Edits to a minibinder against cyclin-dependent kinase 13

The target was a eumetazoan sequence annotated as cyclin-dependent kinase 13, possibly a single domain of it.

Target sequence: MRGVNLLIFTHSHRRPYTNKVITLWYRPPELLLGEERYNLSVDIWSCGCILGELFVGKALFSSNQEFAQLELISRICGTPVPSVWPNIVNLPHYNVFKPKRIYPRRLRLEYNSLPESALDLLDKMLALDPSQRISASQTLDHPFISYVESTVIQNFV

Starting binder, 75 residues: DDNIAEIALRWLEVIKDNIEQLEKDSGYPFDDFLDDIDDLIDDFLNGGNPDLFPFIAEIFIRFLRFLRNIEEKLQ

This is the structural model for those sequences.
Amino acid sequence: MRGVNLLIFTHSHRRPYTNKVITLWYRPPELLLGEERYNLSVDIWSCGCILGELFVGKALFSSNQEFAQLELISRICGTPVPSVWPNIVNLPHYNVFKPKRIYPRRLRLEYNSLPESALDLLDKMLALDPSQRISASQTLDHPFISYVESTVIQNFV
Amino acid sequence: DDNIAEIALRWLEVIKDNIEQLEKDSGYPFDDFLDDIDDLIDDFLNGGNPDLFPFIAEIFIRFLRFLRNIEEKLQ
């Protein structure tokens, strides 16, 4: 089943140059590697990028070139390889993408100043393998989201 | 920071435009989400929510609820 993908619609409609650059920053690795049968997990990746950006104060992965974007993602999330993403070998651009080195996943170390529940959610939203990425339903049940709903949003009576 | 607020508002407008186009292309009604986004933008612009973090958190959670609703309708 094909999911709704706001990133694809933005790209397909030839948004203004600024919007095109912004959508690349939030584009998940499977789209950068040429996946054509994606689902709503692509939007969860974008949500993870926004979550991190809200805490860090700047975009997590800002590049204007697709392979450079993959390199930035790899430096934090680890290099996408079959041992952590078995189906990656079937993606159209896998054999063309040549990372400068094999990076370990260091996301939790890089963003260790975040509250642990926020860091846990961020880690799950930015899973490289889209089949392992947290779903919207699971995200809404996550302790960080429950905390935000009860304290940040629902603080007035 | 102030530029984060500008990015969030711009992103909201982009999401709204894309949802409207998706509704035309797919035939699925996204009226509830579009109404929620319009309400949030109106509240922010009219000073109904001056604190940036609650406003951004509300956008984020409503978008997650929108995605969950899409998941359920596609089942």

All structures and binding outcomes described here were computed by a predictive model, not measured.

1. The complex with the L22I+E71I variant was predicted to be weaker than that with the starting binder, which remained the incumbent. The pose shifted, and binder residue 22 moved from target F9 to L6 and L7. Binder I71 still touched target L40 but lacked glutamate's hydrogen bond to the target A136 backbone, a plausible cost.

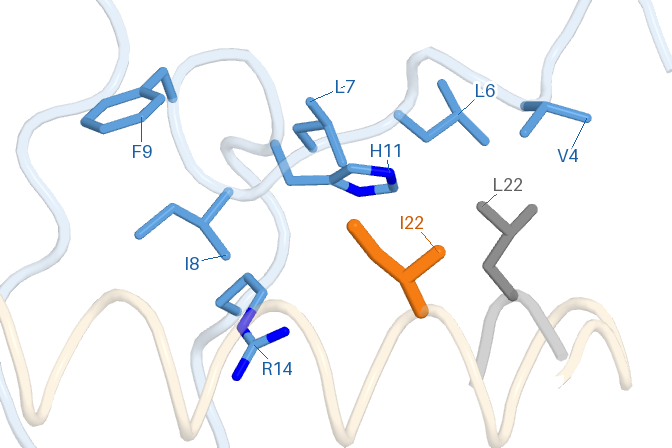
Binder edit L22I near target L6, L7 and F9, with the old side chain in gray, the new in orange and target residues in blue. The close-ups each come from a single predicted structure, whose polar contacts are dashed; the description keeps to bonds found in a majority of the models.

2. With V14E+R65A+L67R, the modelled complex seemed far more loosely bound, and the edits were dropped. The binder could not be placed with confidence. R65 had formed a salt bridge with target E149, L67 had rested against target D43, and V14 had grazed target R15. Losing the bridge or introducing charges at the interface could each have contributed.

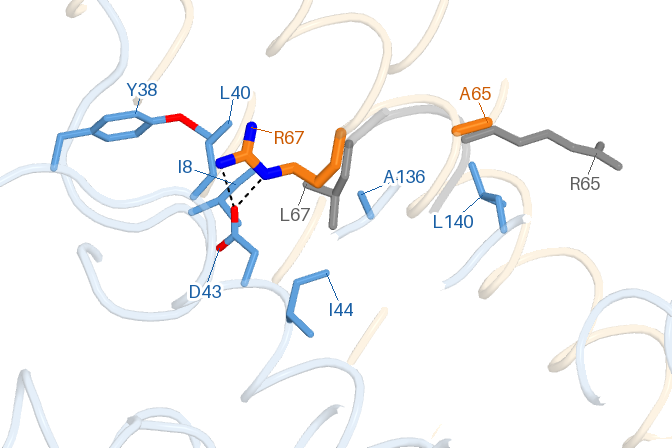
Binder edits L67R and R65A near target L40, D43 and L140.

3. Variant Q21G+F60W was predicted to enhance affinity and became the incumbent. Like phenylalanine, binder W60 sat among target C47, I50, L51, M125 and I145, but it also reached F144 and hydrogen-bonded to the C47 backbone, as an indole NH can. Binder residue 21 lost contact with target H13, and the shifted pose brought binder R10 against target I22 and W25. Neither edit could be credited alone.

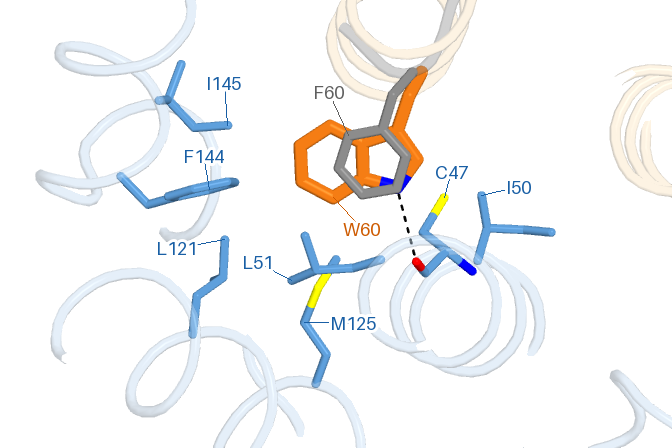
Binder edit F60W among target C47, I50, L51, M125, F144 and I145.

4. The binder bearing I7F+A57L was expected to engage the target about as tightly as the incumbent, which was retained. Binder F7 reached target Y26 and I50, while binder L57 settled against target L54, F144, V148 and I153. Binder R10, however, lost contacts, including a hydrogen bond to target Y26, perhaps offsetting the added hydrophobic surface.

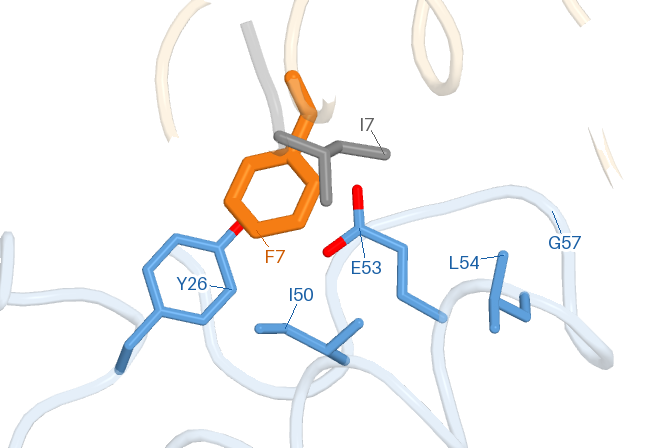
Binder edit I7F near target Y26, I50, E53, L54 and G57.

5. E13K+D38A+L67I was predicted to be neutral for binding and was not kept. Binder I67 added target L40 and A136 to leucine's contact with D43, binder K13 leaned on target N19, and binder A38 just brushed target L6. These additional contacts, in a shifted pose, brought no evident benefit.

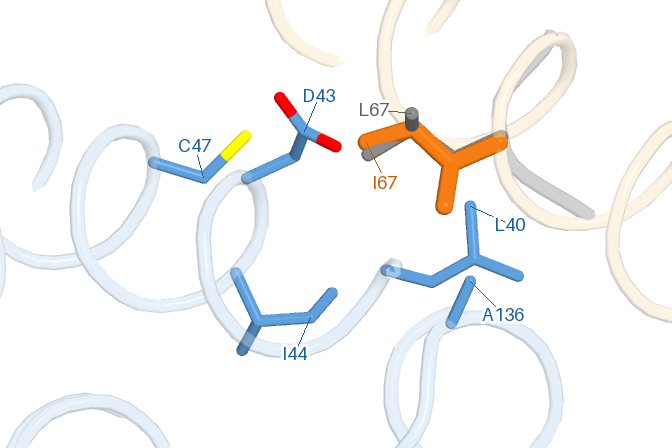
Binder edit L67I near target L40, D43 and A136.

6. Applied to the incumbent, L12V+F53L left predicted binding essentially unchanged and was set aside. Binder residue 12 had no stable contact before or after. The smaller binder L53 kept target V152 but lost L54, suggesting that an aromatic ring was dispensable there.

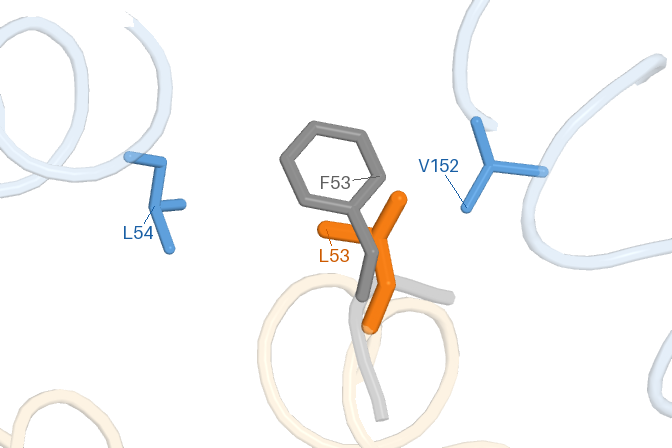
Binder edit F53L near target L54 and V152.

7. The W60M+R68F variant formed a weaker predicted complex than the incumbent and was discarded. Binder M60 touched only target C47, giving up the backbone hydrogen bond and the rest of the hydrophobic pocket. A slender chain probably filled this space less well than a ring, although binder residue 68 also lost contact with target L140.

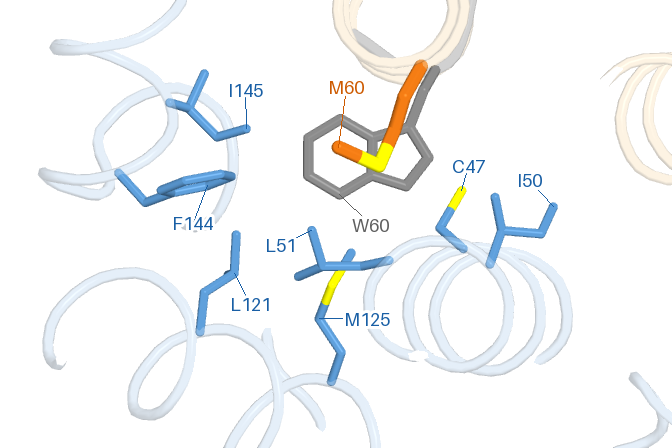
Binder edit W60M among target C47, I50, L51, M125 and I145.

8. With N3R+W11F, the complex seemed more tightly bound in the model, and both edits were carried forward. Binder R3 preserved the hydrogen bond to the target G57 backbone and lay more closely against that residue. Binder F11 met target I50, as tryptophan had. The gain may have come from the shifted pose, which brought binder I7 to target L54 and binder L9 to target F9 and H13.

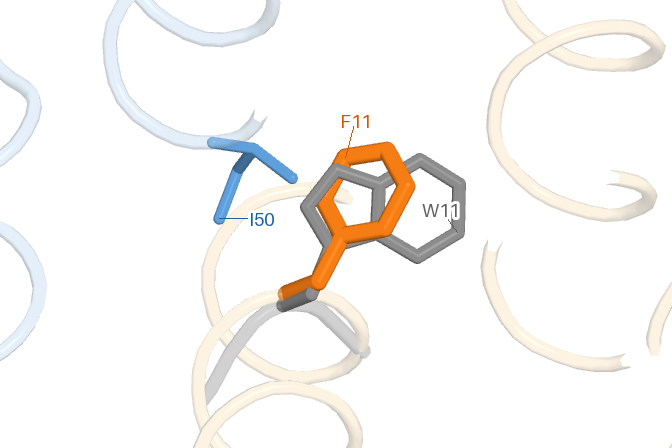
Binder edit W11F beside target I50.

9. Variant L22I+D25M was classed as affinity-enhancing in the prediction and replaced the incumbent. Binder L22 had only skimmed target L40 and D43, whereas I22 nestled against both and Y38. Binder M25 reached target Y38 and L40, where aspartate had made no lasting contact. Nonpolar cover for these two residues plausibly helped. L22I had also appeared in the first design, but with another partner edit and facing different target residues.

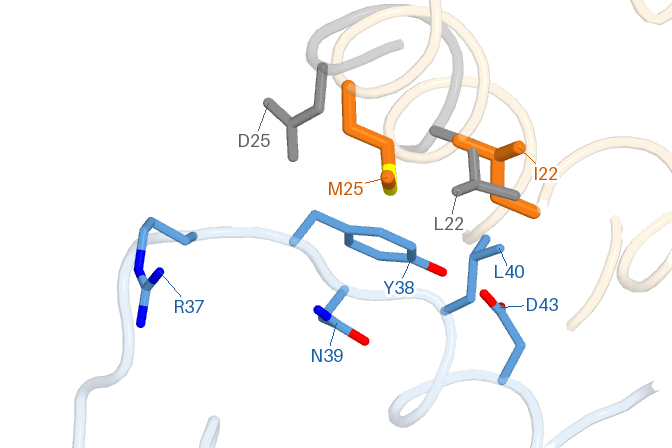
Binder edits L22I and D25M near target Y38, L40 and D43.

10. The binder bearing L12W+L64D was predicted to engage the target far less tightly than the incumbent and was rejected. No reliable pose emerged. Binder L64 had lain against target C47, T139 and L140, largely nonpolar surroundings in which a carboxylate would be costly to bury. Binder L12 by now touched target L6 and F9, so tryptophan might also have crowded the interface.

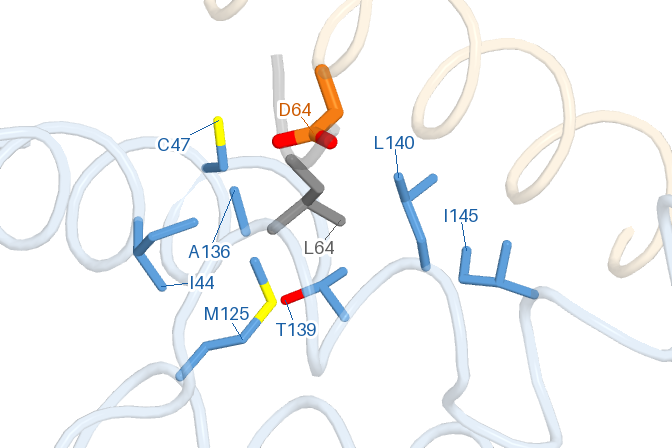
Binder edit L64D near target C47, T139 and L140.

11. Applied to this binder, I22A+F63M was predicted to be strongly detrimental and was not adopted. Binder A22 retained target Y38 but no longer reached L40 or D43. Binder F63 had covered target D43 and C47, whereas methionine scarcely met C47. Both edits thus thinned the packing around target D43, a likely source of the loss.

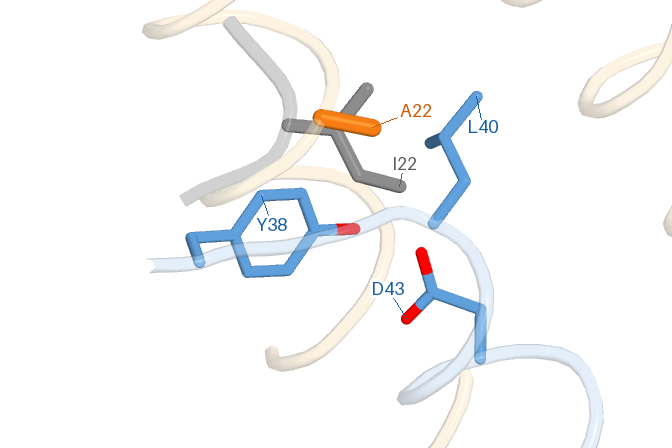
Binder edit I22A near target Y38, L40 and D43.

12. N49D+W60F was computed to be binding-neutral, and the incumbent stood. Binder residue 49, in a loop, stayed clear of the target. Binder F60 lost target M125 and the hydrogen bond to the C47 backbone but kept C47, I50, L51 and I145. Aromatic filling of the pocket therefore appeared to matter more than that bond, which cautioned against crediting the third design's gain to tryptophan alone.

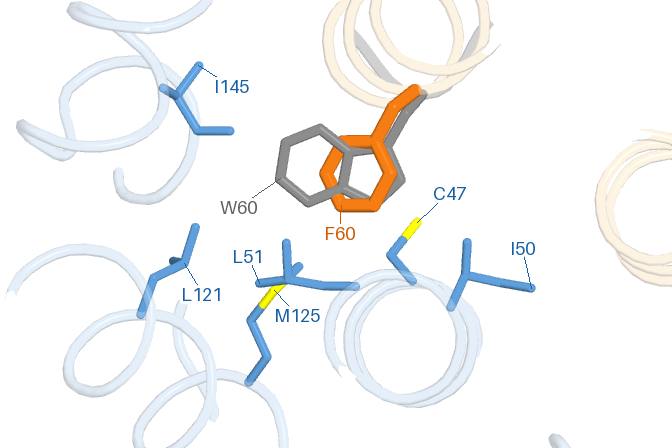
Binder edit W60F among target C47, I50, L51, M125 and I145.

13. The E13I+F53L+I70V variant gave a tighter predicted complex and became the incumbent. Binder E13 had touched only target T10, whereas I13 also reached R15, N19 and I22. Binder L53 again gave up target L54, and binder V70 kept target L40. The broader packing at position 13 was the likeliest contributor, though no variant isolated it.

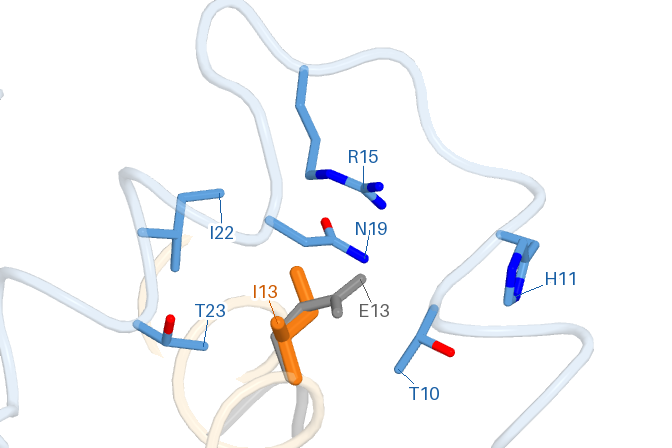
Binder edit E13I near target T10, R15, N19 and I22.

14. With L52H+E58I, the modelled complex seemed just as tightly bound, and neither edit was retained. Binder residue 52 made no steady contact in either form. Binder I58 added target F156 to the existing contact with I153, but extra packing near the end of the target chain apparently counted for little.

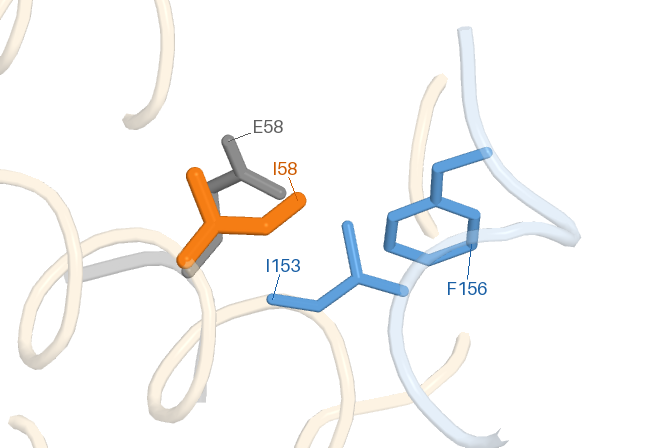
Binder edit E58I near target I153 and F156.

15. Variant D17E+E20R was predicted to preserve affinity and did not displace the incumbent. Binder residue 17 stayed acidic and remained against target T23. Binder residue 20 had no persistent partner on the target, which probably explained why its charge could be reversed.

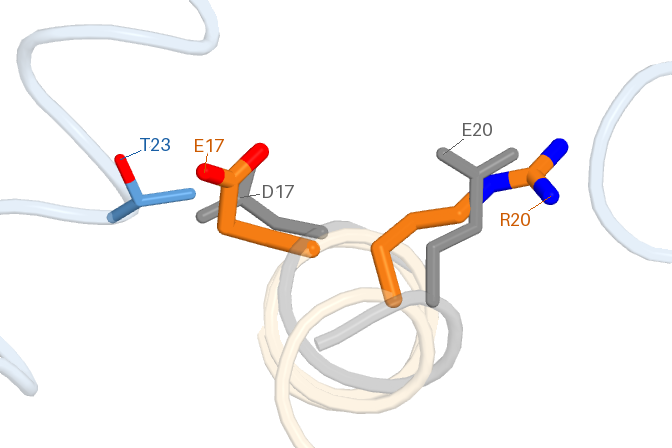
Binder edits D17E and E20R, with target T23.

16. The binder bearing G47A+L64A was expected to hold the target far less tightly than the incumbent and was dropped. Binder A64 kept target L140 but lost C47 and T139, and binder I7, F11 and V14 also lost contacts. Since binder loop residue 47 made no stable contact, the missing leucine bulk was the likelier cause, although replacing glycine could have strained the loop.

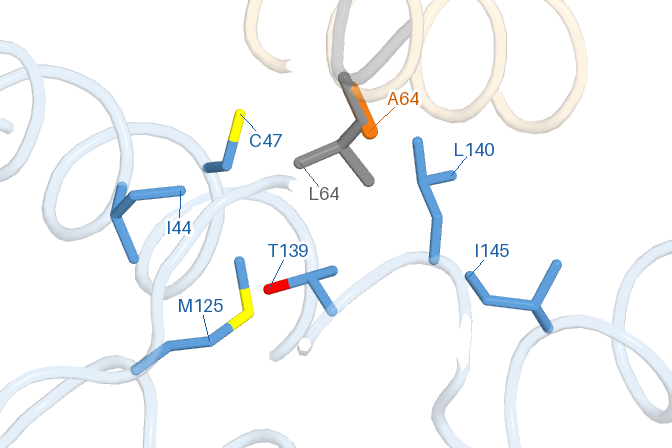
Binder edit L64A near target C47, T139 and L140.

17. R3Y+V14A+R68I was predicted to be highly detrimental to binding and was discarded. Binder Y3 only grazed target G57, and binder A14 kept target Y26 but lost T23. Binder I68 added target A136 to its contacts with S137 and L140, while binder E71 lost its hydrogen bond to the target A136 backbone. The damage could not be assigned to one edit.

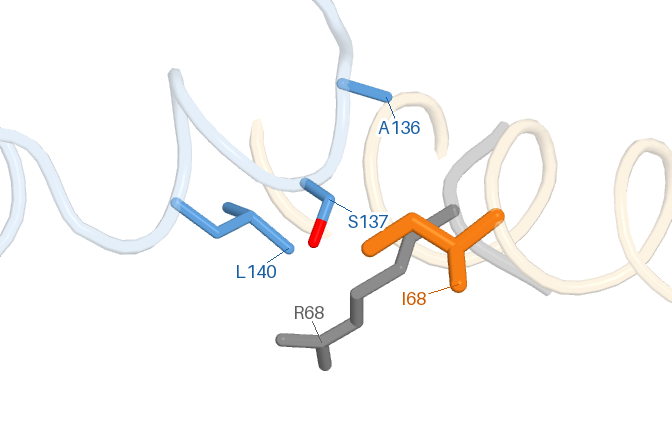
Binder edit R68I near target A136, S137 and L140.

18. Applied to the incumbent, I7Y+D31E strongly disfavored predicted binding and was not kept. Binder I7 had fitted against target I50, E53 and L54, whereas tyrosine left them to hydrogen-bond with the target G57 backbone. Phenylalanine had been tolerated here in an earlier incumbent, so ring size alone seemed an insufficient explanation. Binder E31, though still acidic, lost aspartate's salt bridge with target R2, and either loss could have mattered.

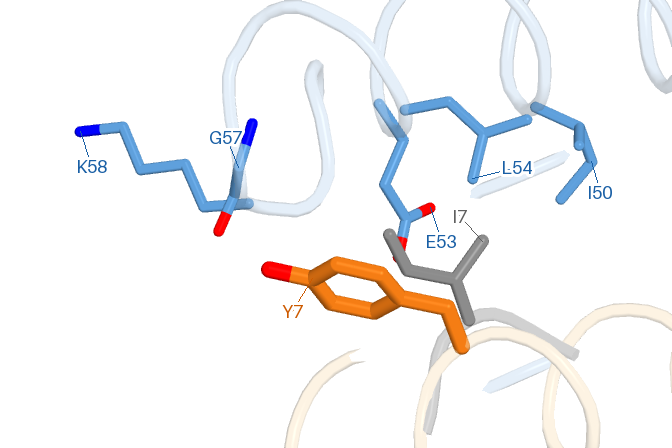
Binder edit I7Y near target I50, E53, L54 and G57.

The best design overall was the thirteenth, which carried N3R+W11F+E13I+Q21G+L22I+D25M+F53L+F60W+I70V. It had a confidently modelled interface and was predicted to bind far better than the starting binder.

Final binder: DDRIAEIALRFLIVIKDNIEGIEKMSGYPFDDFLDDIDDLIDDFLNGGNPDLLPFIAEIWIRFLRFLRNVEEKLQ

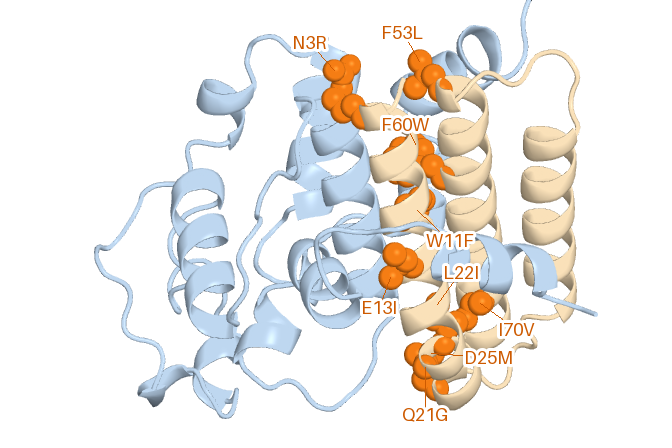
The whole final complex, with the target in pale blue, the binder in pale orange and side chains that differ from the start as orange spheres.

Taken together, the predictions favored a hydrophobic core on the binder's third helix: tryptophan or phenylalanine at 60 in the pocket of target C47, I50, L51 and I145, phenylalanine at 63 over target D43 and C47, and leucine at 64 against target C47, T139 and L140. On the first helix, they favored nonpolar side chains at 7 and 11 near target I50, at 13 and 14 near target I22 and T23, and at 22 and 25 near target Y38.

The favored design also retained polar links from binder R65 to target E149, binder D31 to target R2, and binder E71 to the target A136 backbone. Because edits came in groups, individual contributions remained inferences. On that basis, the predictions argued against breaking these links, shrinking binder residues 14, 22 or 64, burying charge at 64, placing methionine at 60 or 63, or using tyrosine at 7. Binder positions 20, 49 and 52, away from the target, appeared tolerant of change.